Biochemist: The target is an LGFP repeat-containing protein from Corynebacterium.

Target sequence: MATLLAVPTAIADVFHGRWIRGAIEETYVRLGGHAVWGDAISDETPGARGGTNQHFYNDASIFWNPDVSGGVARQVGGLIRSKWEENDWEQGYLGYPTTDETALPQRTGRFNHFEGGSIYWSPETGAHPVSGAIKQYWSARGGKTRCWDYRHLIQNSTSLMSLVFSILNMAMFVWRYGV

Starting binder: MTLEELEKKIESIVDEIEKLAEKNFEEKFKSPESGNEYMKTILEKVAQIIETYIEAQKVLKEEKEAAQ

Co-folded model of the target and the binder:
């Protein structure tokens, strides 16, 4: 009796793996394919707003949405992916990735940009949201539908100081890292 | 300015701050003076947010009074 793992297809010429297809396959191949990422560990799975995603052995995920990044699927992995997960993946404020995981140009570190912001990683700092992070902090404090609605800001007596604190905290974090 | 315009102004300043933070995360400060300039710029933008917030509170108060 053959072991029944998640068999990809009835005509499958791939009994040991899962189908990698479409835009996700294009990005998988472009970024080095099996040699870099290993086999898929999930089927291509529906995601928010009509997109899909697929996960791979070597700590990588490829996410696609036809309306994002010109229909180019994008790779996220490592600690940046973990931070993105903390912010609810593509269903959270960040949305779908708009870049692959990308090396910093002048120092050790990596980043991804997303529809709603960015996450940066370095060995010294770990992964941290930067772009969109202040707006998300604001959104989370709103509790209802209008996260950065100015009327909410001025009706909440602590909101201005919370915004200023978030800005300064981010600025000092970046300053300390860049010195 | 309207409340909507003031809100968008605050959002724009926050966007500028975040872009500056990204730039300075990506690029090492080229001198100690560059780090000081970054912080000075951030503080100036915070002051602009506070000024815009104060203006928006005045406009909101005037609108509430007109509606009574």
């Amino acid at each position: 009796m053959a072991t029944l793992l998640a068999v990809p297809t009835a005509i499958a010429d791939v009994f040991h793996g899962r189908w990698i297809r479409g835009a996700i396959e294009e990005t998988y191949v472009r970024l080095g394919g099996h040699a870099v990422w290993g086999d898929a560990i999930s089927d291509e799975t529906p995601g928010a707003r009509g997109g899909t995603n697929q996960h791979f052995y070597n700590d990588a995920s490829i996410f696609w949405n036809p309306d994002v990044s010109g229909g180019v699927a994008r790779q996220v992995g490592g600690l940046i992916r973990s931070k993105w997960e903390e912010n609810d993946w593509e269903q959270g404020y960040l949305g779908y990735p708009t870049t692959d995981e990308t090396a910093l140009p002048q120092r050790t570190g990596r980043f991804n940009h997303f529809e709603g912001g960015s996450i940066y990683w370095s060995p010294e700092t770990g992964a941290h949201p930067v772009s969109g992070a202040i707006k998300q902090y604001w959104s989370a404090r709103g509790g209802k539908t209008r996260c950065w609605d100015y009327r909410h800001l001025i009706q909440n007596s602590t909101s201005l100081m919370s915004l200023v604190f978030s800005i300064l905290n981010m600025a000092m974090f970046v300053w300390r890292y860049g010195v | 300015m309207t409340l909507e315009e003031l809100e968008k102004k605050i959002e724009s300043i926050v966007d500028e701050i975040e872009k500056l933070a990204e730039k300075n995360f990506e690029e090492k400060f080229k001198s100690p003076e560059s780090g000081n300039e970054y912080m000075k710029t951030i503080l100036e933008k915070v002051a602009q947010i506070i000024e815009t917030y104060i203006e928006a509170q005045k406009v909101l108060k005037e609108e509430k009074e007109a509606a009574q």

How does the binder sit?

Structural biologist: Every structure and binding outcome here is computed, and nothing has been measured. The minibinder has two helices joined by a loop. The first runs from the target's Tyr150 past Ile134 to Tyr120, the loop lies by its Arg107 and Val179, and the second covers a largely hydrophobic stretch from its Trp175 to Leu153.

Biochemist: The first round puts arginine in place of the binder's Phe29. What happens?

Structural biologist: It ranks worse. Phe29, in the loop, rests against the target's Trp175, Gly178 and Val179, whereas the arginine variant cannot be placed reliably. A charged side chain probably suits that nonpolar patch poorly.

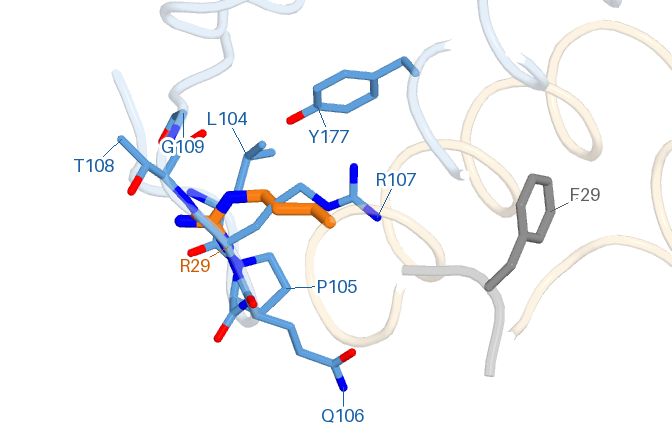
Arginine in place of Phe29, laid onto the earlier pose near target Arg107 and Tyr177, with the old side chain gray, the new orange and target residues blue. Throughout, dashed lines are the polar contacts of just the one model drawn; the discussion ignores those that don't recur across predictions.

Biochemist: What about aspartate in place of Glu7, in the first helix?

Structural biologist: The ranking is essentially unchanged. Glu7 touches the target's Tyr150 and sits near the like-charged Asp149. Aspartate instead hydrogen-bonds to Trp138 and forms a salt bridge with Arg146, but the binder's Glu11 loses its bridge to target Lys135. These changes may cancel, and the starting sequence remains the working design.

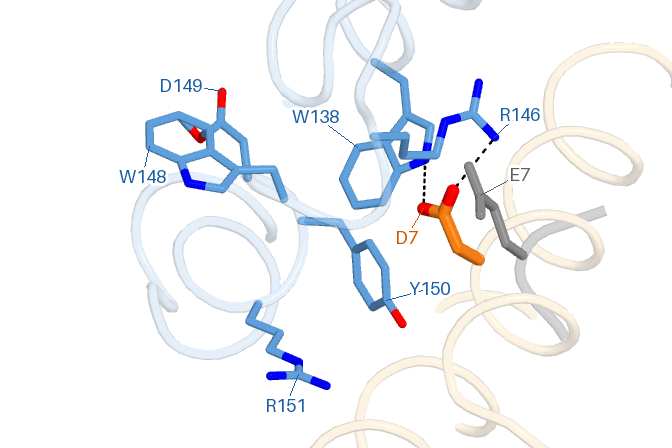
Aspartate in place of Glu7, with target Trp138, Arg146, Asp149 and Tyr150.

Biochemist: And glutamine in place of Glu18?

Structural biologist: That is a predicted loss. From the first helix, Glu18 hydrogen-bonds to the target backbone at Gly132, Ala133 and Ile134. With glutamine, no dependable binding arrangement emerges. Backbone NH groups are good partners for a carboxylate, so the charge may matter.

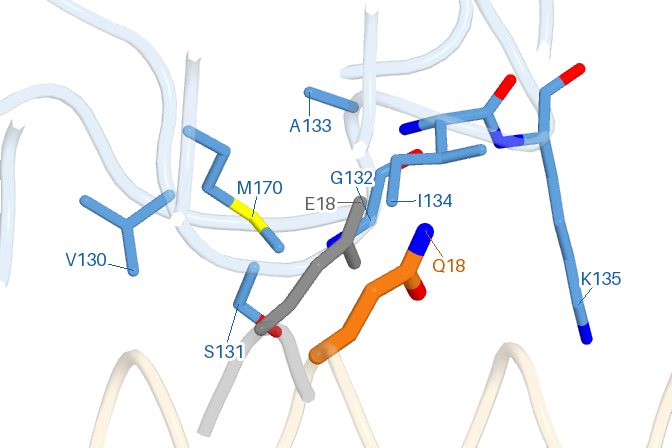
Glutamine in place of Glu18, with target Gly132, Ala133 and Ile134.

Biochemist: How does tyrosine in place of Ile49 fare?

Structural biologist: It ranks worse. Ile49, in the second helix, only grazes the target's Leu160, Leu163 and Ile167, and the variant's placement is uncertain. Perhaps a bulky ring with a polar tip fits badly there.

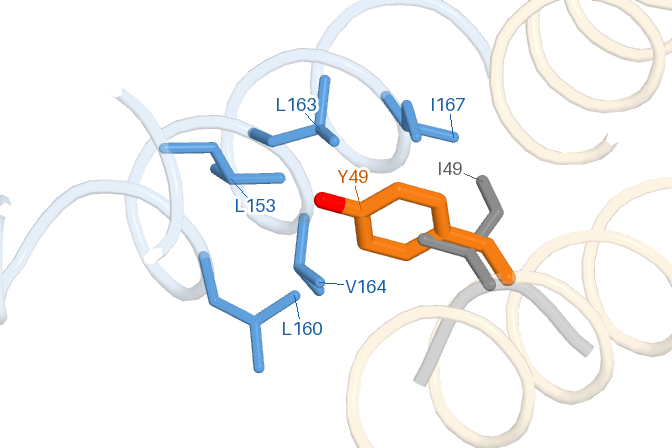
Tyrosine in place of Ile49, laid onto the earlier pose beside target Leu160, Leu163 and Ile167.

Biochemist: What does lysine in place of Tyr38 do?

Structural biologist: It makes no appreciable difference to the ranking. Tyr38, in the second helix, lies against the target's Ala171, Val174 and Trp175 and hydrogen-bonds to the Ala171 backbone. Lysine keeps no lasting contact. Possibly in compensation, the binder's Asn24 reaches target Val174 and its Gln57 bonds to the Ile154 backbone. The working design keeps tyrosine.

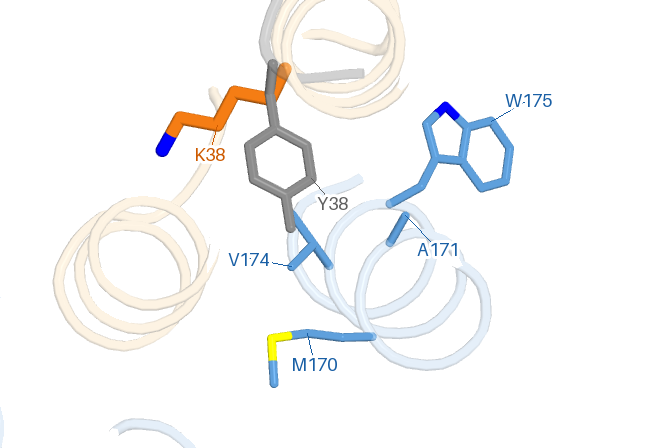
Lysine in place of Tyr38, with target Ala171, Val174 and Trp175.

Biochemist: And glutamine in place of Gly35?

Structural biologist: A large predicted gain, and it enters the working design. Glycine, early in the second helix, hardly reaches the target's Trp175. Glutamine lies against Trp175 and Val179 and hydrogen-bonds to the Trp175 backbone. Its length and amide tip seem well matched to that spot, and glutamine also favors helices more than glycine does.

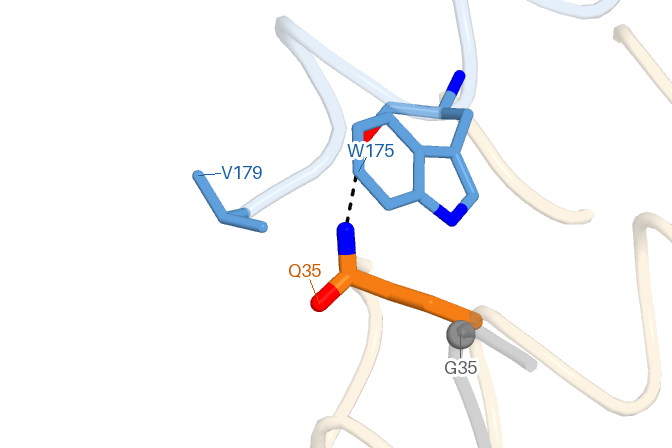
Glutamine in place of Gly35, with target Trp175 and Val179.

Biochemist: What about phenylalanine in place of that Gln35?

Structural biologist: It ranks far worse. The ring still meets the target's Trp175, but it cannot make the hydrogen bond and misses Val179. Filling the space is apparently not enough, so glutamine stays.

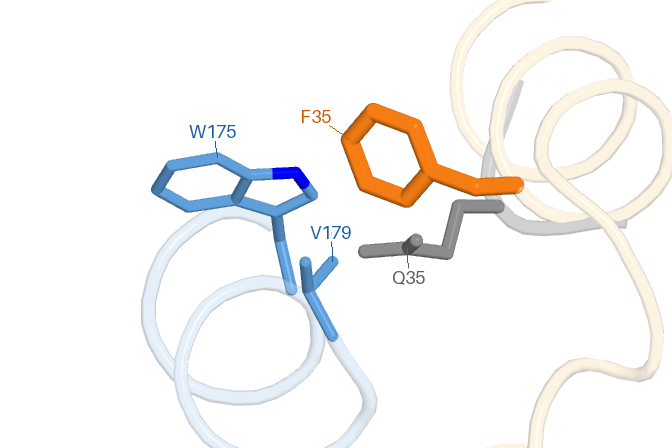
Phenylalanine in place of Gln35, with target Trp175 and Val179.

Biochemist: The next round has arginine in place of Glu7.

Structural biologist: That ranks better and is carried forward. In the working design, Glu7 touches the target's Tyr150, Arg151 and Ile154, with a salt bridge to Arg151. Arginine retains only Tyr150, while the binder's Leu3 joins it there and Asn24 bonds through its backbone to target Arg107. Since a salt bridge disappears, the contacts offer no clear explanation.

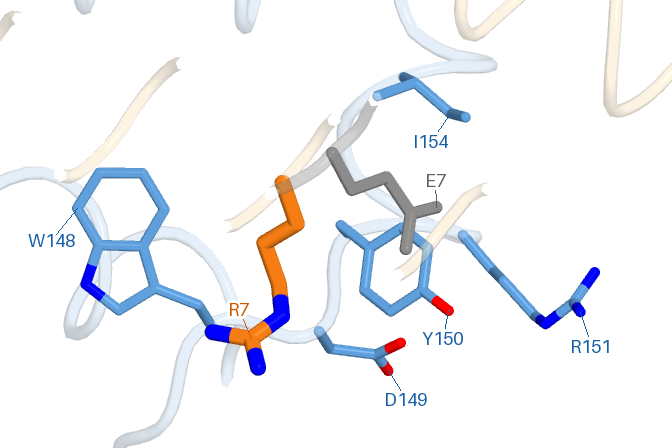
Arginine in place of Glu7, with target Asp149, Tyr150, Arg151 and Ile154.

Biochemist: And aspartate in place of Glu18?

Structural biologist: This brings a predicted gain and joins the working design. The shorter acid still touches the target's Ser131 and bonds to the Gly132 backbone, but gives up the bonds to Ala133 and Ile134. Meanwhile the binder's Glu22 picks up a hydrogen bond to Ser131. Taken with the glutamine result, this suggests the charge matters more than the reach.

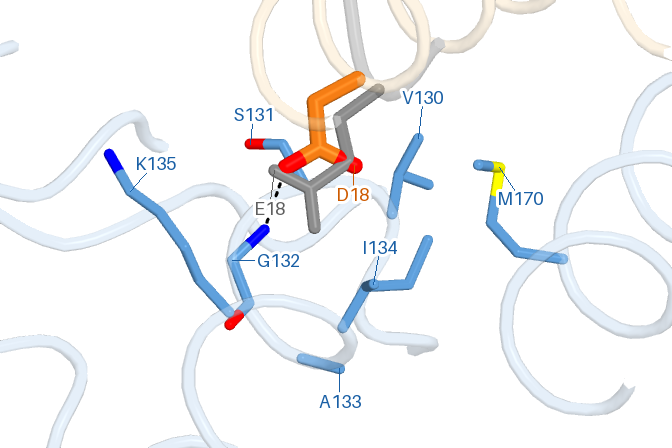
Aspartate in place of Glu18, with target Ser131, Gly132, Ala133 and Ile134.

Biochemist: What comes of aspartate in place of Glu63?

Structural biologist: The design ranks worse. Glu63, late in the second helix, forms a salt bridge with the target's Arg151. Aspartate holds no stable contact, presumably because it is too short, and the binder's Lys64 also loses its hydrogen bond to target Gln155.

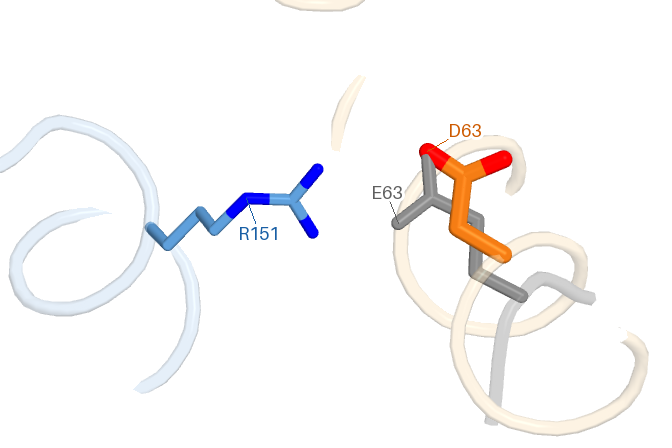
Aspartate in place of Glu63, with target Arg151.

Biochemist: And leucine in place of Glu63?

Structural biologist: The predicted loss is large. Leucine merely brushes the target's Arg151 and has no charge to pair with it. The binder's Ile50 and Leu60 also lose touch with target Leu160 and Ile154, respectively. The position appears to need both length and negative charge, so glutamate remains.

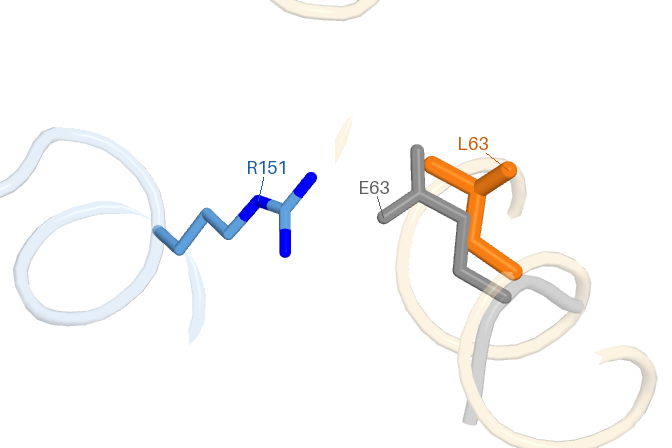
Leucine in place of Glu63, with target Arg151.

Biochemist: What about glycine in place of Gln35, restoring the original residue?

Structural biologist: It ranks far worse. Glutamine's hydrogen bond and packing give way to a faint contact with the target's Trp175. The binder's Tyr38 also loses Trp175 and its bond to the Ala171 backbone, so Gln35 may help seat its neighbor.

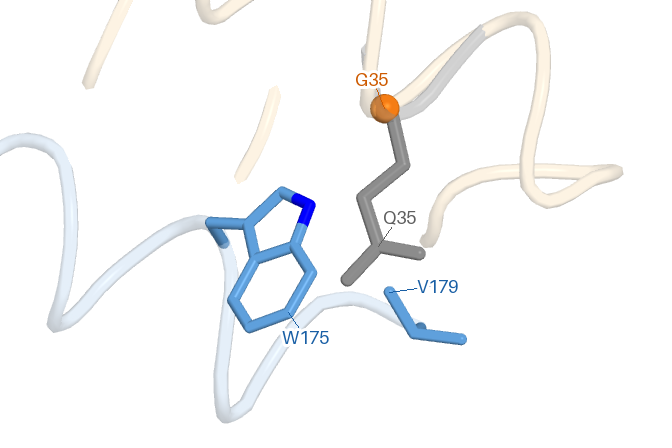
Glycine in place of Gln35, with target Trp175 and Val179.

Biochemist: How about glutamine in place of Glu26?

Structural biologist: The result is a predicted loss. At the end of the first helix, either residue lies against the target's Pro105 and Tyr120 and hydrogen-bonds to Tyr120, so the contacts do not account for it. A carboxylate may simply accept that bond more strongly. Glu26 stays.

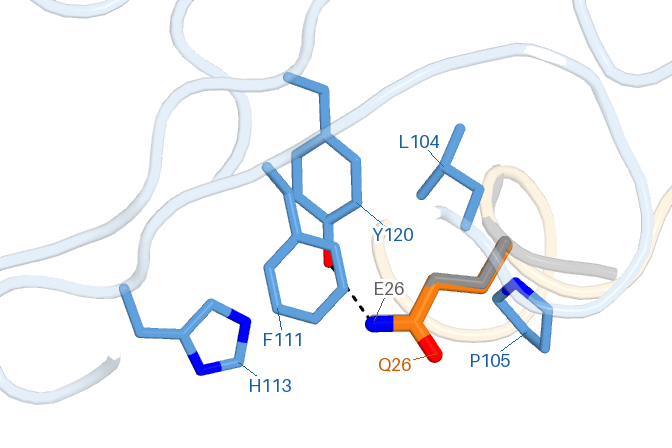
Glutamine in place of Glu26, with target Pro105 and Tyr120.

Biochemist: And methionine in place of Gln57?

Structural biologist: That ranks far worse. Gln57, in the second helix, rests against the target's Ile154 and hydrogen-bonds to its backbone. Methionine is similar in size but scarcely meets Ile154. It lacks the amide, which is probably what holds glutamine there.

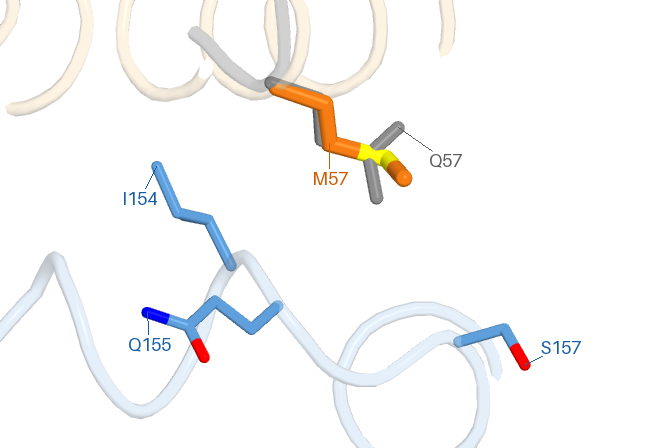
Methionine in place of Gln57, with target Ile154, Gln155 and Ser157.

Biochemist: What does isoleucine in place of Tyr38 give?

Structural biologist: A large predicted loss. Tyrosine's backbone bond to target Ala171 and its packing with Ala171 and Trp175 vanish, leaving a slight touch on Val174. The binder's Phe29 loses Trp175 too. Lysine also gave up tyrosine's contacts, yet without penalty, so those alone cannot explain it. Isoleucine's branched shape may be at fault, or the intervening substitutions may have made tyrosine more important.

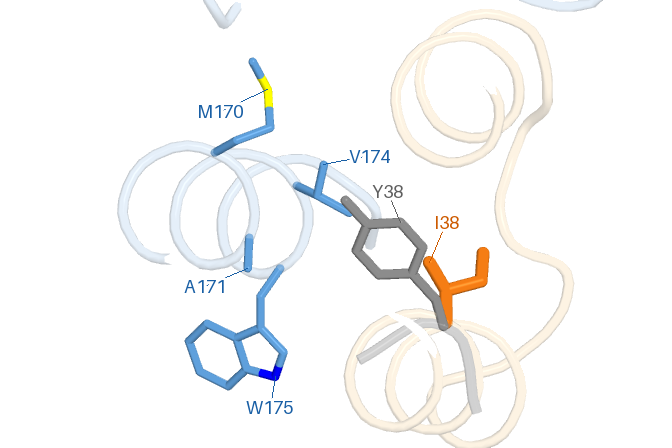
Isoleucine in place of Tyr38, with target Ala171, Val174 and Trp175.

Biochemist: Which design comes out best overall?

Structural biologist: The one with arginine in place of Glu7, aspartate in place of Glu18 and glutamine in place of Gly35. It ranks far better than the start, and its interface is predicted with confidence.

Final binder: MTLEELRKKIESIVDEIDKLAEKNFEEKFKSPESQNEYMKTILEKVAQIIETYIEAQKVLKEEKEAAQ

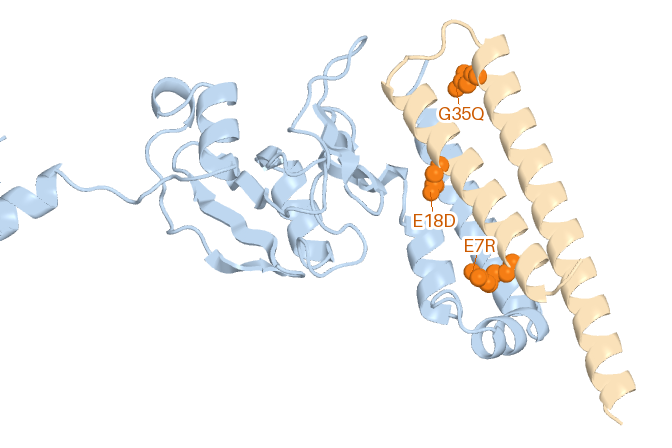
The final complex, with the target pale blue, the binder pale orange and side chains differing from the start as orange spheres.

Biochemist: So what does this target want from a binder?

Structural biologist: The predictions favor hydrophobic coverage combined with polar groups that reach the target's backbone. The binder's Phe29 and Tyr38 surround target Trp175, while Phe25, Met39, Ile42, Val46 and Tyr53 extend the modelled packing, though those were never varied. Glutamine is favored at binder positions 35 and 57, bonding to the backbones of target Trp175 and Ile154. Acids are favored at binder positions 18, 26 and 63: aspartate by target Gly132, glutamate by Tyr120 and glutamate by Arg151. Binder position 7 does best with arginine, for unclear reasons.

The predictions argue against neutralizing those acids, shortening Glu63, making either glutamine hydrophobic or returning position 35 to glycine. They also disfavor arginine at binder position 29, isoleucine at 38 and tyrosine at 49.